Nanobody substitutions against a TonB C-terminal domain-containing protein

An aspartate stood out at the binding site, a negative charge on a strand otherwise rich in hydrophobic residues. The target was a TonB C-terminal domain-containing protein from Leptospira wolffii, possibly a single domain of it, and the binder was a 125-residue nanobody. All structures and binding effects described here were predicted by computation, and none was measured in a laboratory.

Target sequence: MFLGEIDYAEEDIDIRKESCKRLFDRKYPPGYTLDGEGIKISIDFPLSKYYPNSAKKKGIYNCIIYSHVVVTKNNHLAHYCLEENTCGYVPFEDAAGAILVKADYKACMLKGRPIACSQKVPLDFKLVDE

Starting nanobody: QVQLVESGGGSVQAGGSLRLSCAASGTIDRIYYAGWFRQAPGKEREGVAALNAEDGSTYYADSVKGRFTVSLDNAKNTVYLQMNSLKPEDTALYYCAADVLQGGVRIRNNNYNYWGQGTQVTVSA

Backbone model:
Amino acid sequence: MFLGEIDYAEEDIDIRKESCKRLFDRKYPPGYTLDGEGIKISIDFPLSKYYPNSAKKKGIYNCIIYSHVVVTKNNHLAHYCLEENTCGYVPFEDAAGAILVKADYKACMLKGRPIACSQKVPLDFKLVDE
Amino acid sequence: QVQLVESGGGSVQAGGSLRLSCAASGTIDRIYYAGWFRQAPGKEREGVAALNAEDGSTYYADSVKGRFTVSLDNAKNTVYLQMNSLKPEDTALYYCAADVLQGGVRIRNNNYNYWGQGTQVTVSA
């Protein structure tokens, strides 16, 4: 069964998306320095829908989107940015954003307390051969 | 949805062995990184063993080095922890965690994007 093409239009950009310069200027503490208590990300939806069909048709089988997220102490995604696209194919950026917006988050913990923090979140897009 | 399910826990006398399994259910293309963690009552969760599936390298906590072996069966999407020469100090709830490619997509978050519920290991003197 051929599934319909899923490409995310630019005009549907979530208001939480911002430039990485702006995100870094907010100076949230980085999660990786918090004694192993960084942001936890949970996925309870099928990720297969987020591999762009147009990328499959073009034979683009490997891409990494390096993103950053800011998660509040109340477990909400406050901001994200997309820093790097290793293959240059823009639909992967749109897919990455859609995934980040749909995911669930748990805040960084510092000495048992939730705090707002930032964290690098790479997203790999890879079709493995049989 | 990916779920990790641990099994193989139980009670054993000191000096004995157990093999823990962590089976990944759901549609998984590949496991890239897997680890075992444990938490004893009143203590913080600690890392026990980890495996980088891309290059086969393994890492162990000093307290288990030489006694525990982590391995991966890619055909079954199952991670194992072989625990030999068990000591009462190894008593804990053991959790597996994995960083997986699912549906052609992998979200990297501190080396693990999925966690199991845990399996109890009790070692009597």

Residues were numbered sequentially along each chain, not by an antibody scheme. Initially, the nanobody's CDR3 loop lay along the target strand from Pro122 to Lys126, which included that aspartate, Asp124. Each round applied swaps to the baseline, the best design so far.

Round 1 introduced G104Y/R106K/N109L in CDR3. Gly104 and Arg106 had made backbone hydrogen bonds with target Lys126 and Asp124, respectively, and Arg106 also formed a salt bridge with Asp124. Asn109 had touched target Ile41 and hydrogen-bonded to Gln119. The swaps appeared to leave predicted affinity far lower. No reliable pose emerged. Replacing the flexible glycine and removing the asparagine's polar group may have disturbed the loop, but no single swap could be blamed.

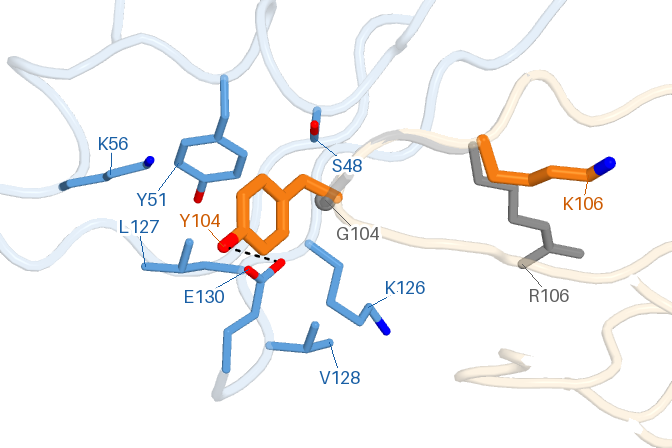
G104Y and R106K near target Tyr51, Lys126 and Val128, with old side chains in gray, new ones in orange and target residues in blue. The close-ups each come from a single predicted structure, whose polar contacts are dashed; the discussion ignores those that don't recur across predictions.

Round 2 made V105H in CDR3, where valine had rested against target Leu47 and Phe125. Predicted binding was reduced, and the variant could not be placed with confidence. A larger, polar imidazole probably suited this hydrophobic patch poorly.

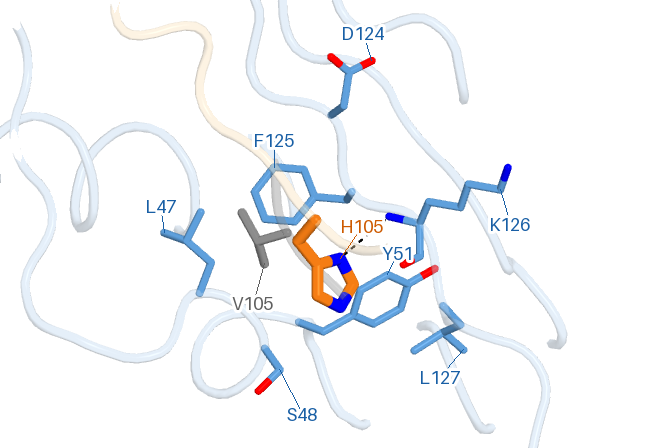
V105H beside target Leu47, Tyr51 and Phe125.

Round 3 combined L101N/R106Y/R108W in CDR3. Leu101 had leaned on target Lys126, both arginines had formed salt bridges with Asp124, and Arg108 had also packed against Pro122 and hydrogen-bonded to its backbone. Next to the baseline, the variant was predicted to bind far worse. Its pose was uncertain. Neither aromatic residue could offer Asp124 a positive charge, a plausible cause, although the loss of the leucine may also have mattered.

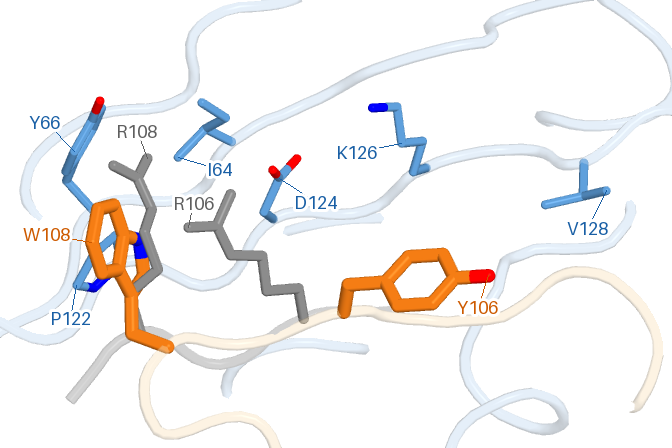
R108W and R106Y near target Tyr66, Pro122 and Asp124.

Round 4 tested D29P in CDR1 with G103V/N110I in CDR3. The original residues had only grazed the target: Asp29 at Val128, Gly103 at Leu47, Ser48 and Tyr51, and Asn110 at Gly38, Ile39 and Gln119. Modelled affinity fell sharply, and no dependable pose was found. Such light contacts did not explain the drop, though proline and β-branched residues may have restricted the loops' shapes.

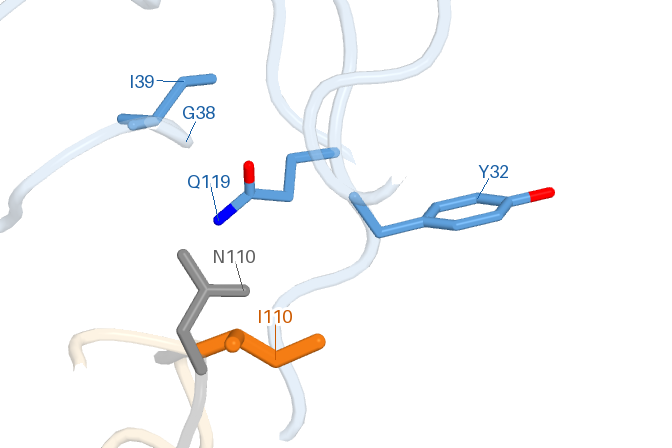
N110I near target Gly38, Ile39 and Gln119.

Round 5 introduced Y33M/I107V/R108K. Tyr33 in CDR1 had no lasting target contact, Ile107 had packed against target Ile43, Ile99 and Leu123, and Arg108 had engaged Pro122 and Asp124. Predicted binding improved, and this variant became the baseline. Met33 stayed clear of the target, Val107 retained Ile43 and Leu123, and Lys108 kept the Pro122 contacts without the salt bridge. The contacts did not account for the gain, but suggested that this salt bridge was dispensable.

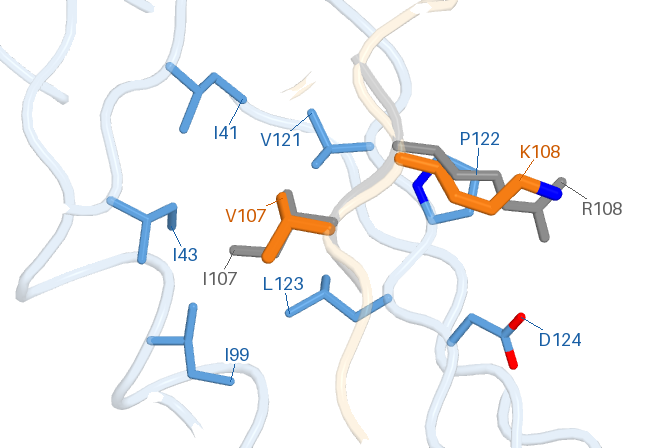
I107V and R108K with target Ile43, Ile99, Pro122, Leu123 and Asp124.

Round 6 made A53T/Q102S/K108R. Ala53 in CDR2 had no steady contact, Gln102 in CDR3 had touched target Leu47 and hydrogen-bonded to its backbone, and Lys108 had held Pro122. The variant was predicted to bind far worse than the baseline. Neither Thr53 nor Ser102 made a steady contact, while Arg108 regained the Asp124 salt bridge. Binder Val105 picked up target Tyr51, and binder Gln1 lost target Asp44. These mixed changes left the cause unclear.

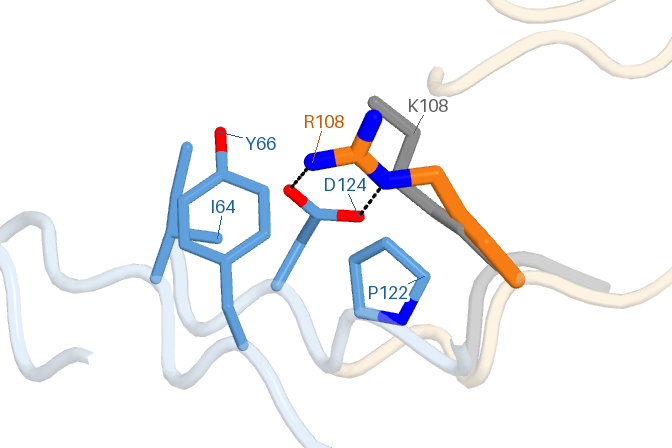
K108R near target Tyr66, Pro122 and Asp124.

Round 7 tested A53T/K108R/N111G. Neither Ala53 nor CDR3 residue Asn111 had a persistent target contact, and Lys108 had again held Pro122. The swaps seemed to leave predicted affinity higher, and all were carried forward. Arg108 once more paired with Asp124, and binder Arg106 gained packing against that aspartate, while Thr53 and Gly111 stayed off the target. Glycine may have eased the loop's conformation, but its effect was not isolated.

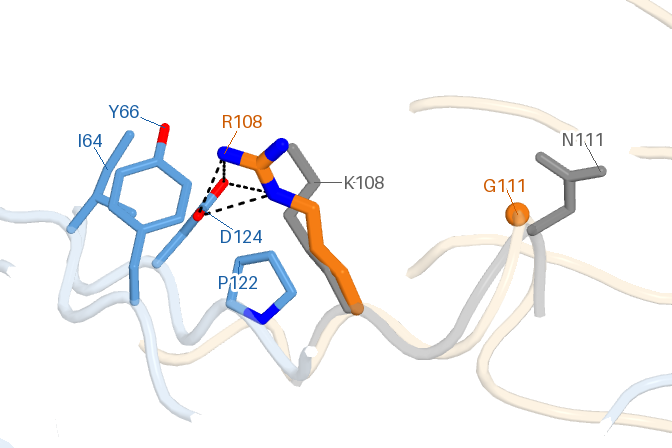
K108R and N111G, with target Ile64, Tyr66, Pro122 and Asp124.

Round 8 made R106P, replacing an arginine that held target Asp124 through packing, a salt bridge and backbone hydrogen bonding. Computed binding was greatly reduced, and no credible pose remained. Proline lacks both a charge and a backbone NH, so it probably disrupted the strand pairing as well as the salt bridge.

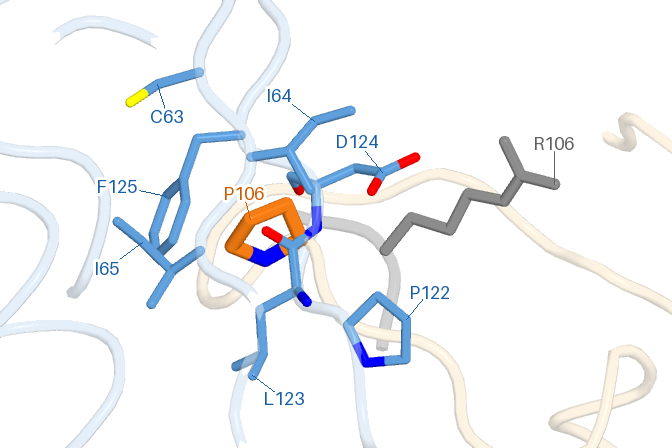
R106P laid onto the earlier design's pose, near target Leu123, Asp124 and Phe125.

Round 9 made I28V in CDR1, at a residue without steady target contact. The variant was predicted to bind about as well as the baseline, which was retained. Val28 likewise stayed off the target, which probably explained the indifference. A salt bridge between binder framework Arg45 and target Glu37 disappeared at no evident cost.

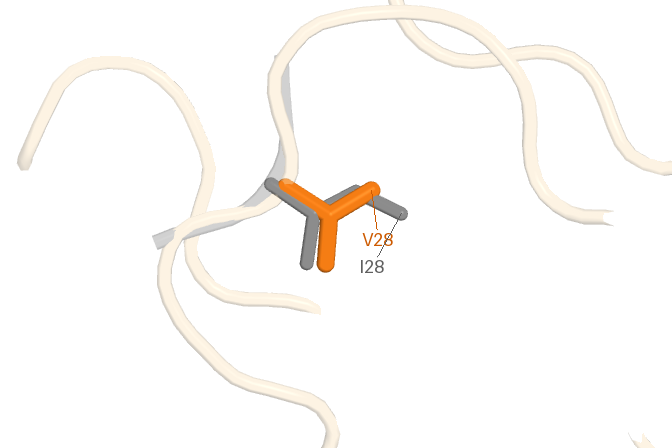
I28V, with no target residue close enough to be drawn.

Round 10 combined D29N/R30F/N110H. In CDR1, Asp29 had brushed target Val128 and Arg30 had sat near the similarly charged Lys126, while Asn110 had hydrogen-bonded to the backbone of target Glu37. The swaps appeared to lower predicted affinity. Asn29 and Phe30 made no lasting contact, and His110 instead touched and hydrogen-bonded to Gln119. That gain and the removal of a like charge apparently did not offset the combination's costs.

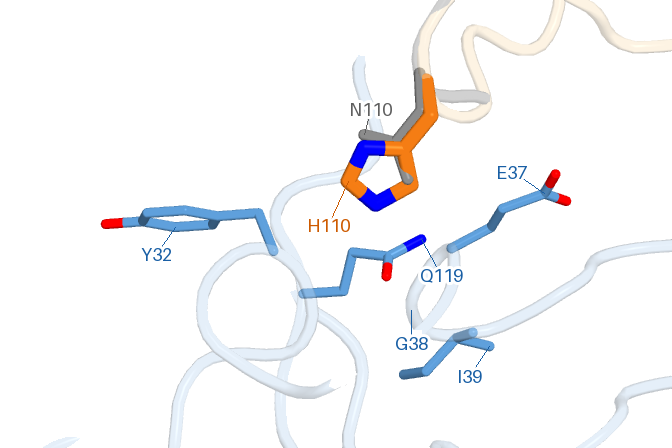
N110H near target Glu37, Ile39 and Gln119.

Round 11 made R30I alone, replacing the arginine near target Lys126. Modelled binding improved, and the swap entered the baseline. Ile30 packed against Lys126 and Val128. The likely benefit was the exchange of charge repulsion for an aliphatic contact, which phenylalanine had not achieved in the previous combination.

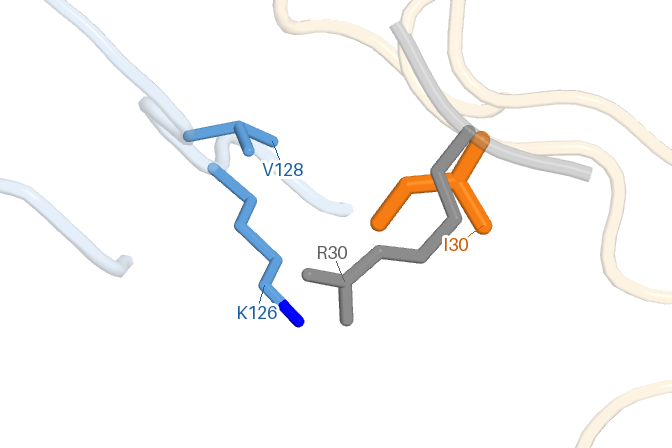
R30I beside target Lys126 and Val128.

Round 12 tested Q102Y. Gln102 had by then touched target Leu47 and hydrogen-bonded to the backbones of Phe45 and Leu47. Next to the baseline, the variant was predicted to bind worse. Tyr102 only skimmed Leu47, and binder Gln1 and Arg45 lost their contacts with target Phe45 and Glu37, respectively. The bulky ring may have fitted poorly against this target loop.

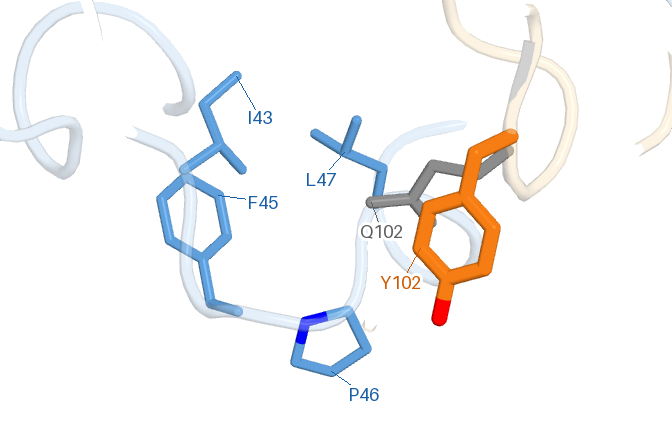
Q102Y near target Phe45, Pro46 and Leu47.

Round 13 made Q102S alone, replacing the same glutamine at target Phe45 and Leu47. The swap seemed to leave predicted affinity higher and was kept. Ser102 made only marginal contact with Leu47, and binder Ile30 lost its packing on target Lys126, so the contacts offered no explanation. The glutamine's hydrogen bonds were apparently unnecessary here. Because Q102S had also been part of the much poorer round 6 variant, its effect probably depended on the surrounding sequence.

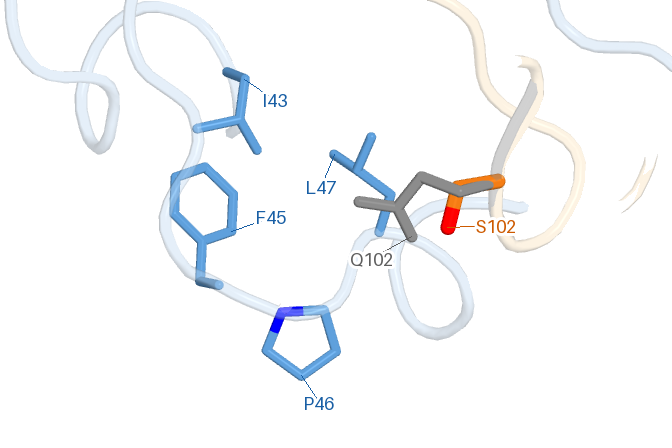
Q102S near target Ile43, Phe45 and Leu47.

Round 14 made V107P, where valine had nestled against target Ile43 and Leu123. Predicted binding was severely reduced, and the pose became unreliable. Isoleucine and valine both favor extended strands, whereas proline probably distorted the backbone between the hydrogen-bonded Arg106 and Arg108.

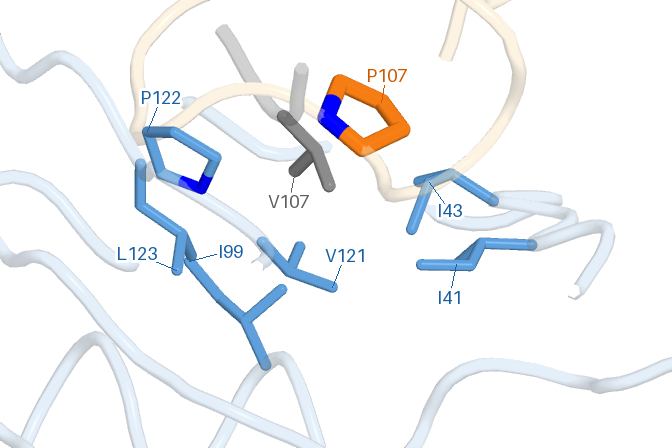
V107P laid onto the earlier design's pose, near target Ile43, Ile99 and Leu123.

Round 15 tested I30L, at the isoleucine touching target Val128. The variant was predicted to bind about equally well, and the baseline stood. Leu30 kept the Val128 contact, suggesting that either aliphatic shape served.

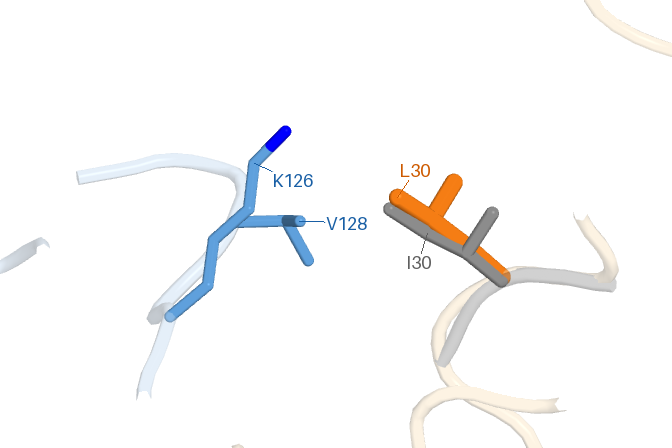
I30L beside target Lys126 and Val128.

The best design was that of round 13, carrying R30I/Y33M/A53T/Q102S/I107V/N111G relative to the start, with position 108 back at arginine. It was predicted to bind far better than the starting nanobody, with a confidently modelled interface.

Final nanobody: QVQLVESGGGSVQAGGSLRLSCAASGTIDIIYMAGWFRQAPGKEREGVAALNTEDGSTYYADSVKGRFTVSLDNAKNTVYLQMNSLKPEDTALYYCAADVLSGGVRVRNNGYNYWGQGTQVTVSA

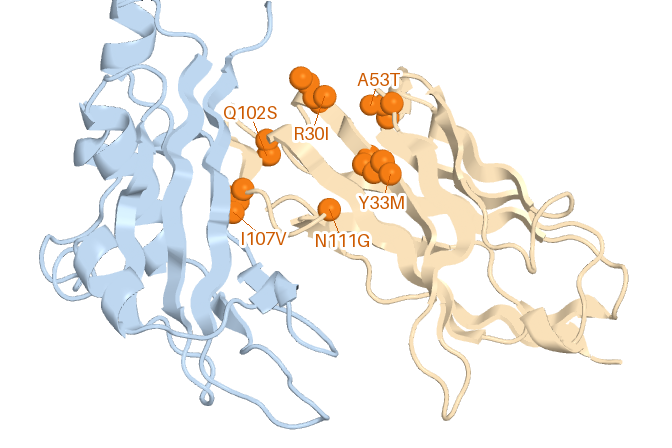
The final complex, with the target in pale blue, the binder in pale orange and side chains differing from the start as orange spheres.

Overall, the predictions favored an extended CDR3 whose backbone paired with target Lys126, Asp124 and Pro122 through binder Gly104, Arg106 and Arg108. They favored compact hydrophobic side chains at binder position 105, against target Leu47 and Phe125, and at 107, against Ile43 and Leu123. Arginines at 106 and 108 complemented target Asp124, although lysine was tolerated at 108. Binder Leu101 and Asn109 flanked this segment at target Lys126 and Ile41, but neither was varied alone.

At the periphery, the predictions favored isoleucine or leucine at binder position 30, near target Val128, and serine at 102 in the final background. They disfavored proline at 106 or 107, histidine at 105, tyrosine at 102, and arginine at 30 beside target Lys126.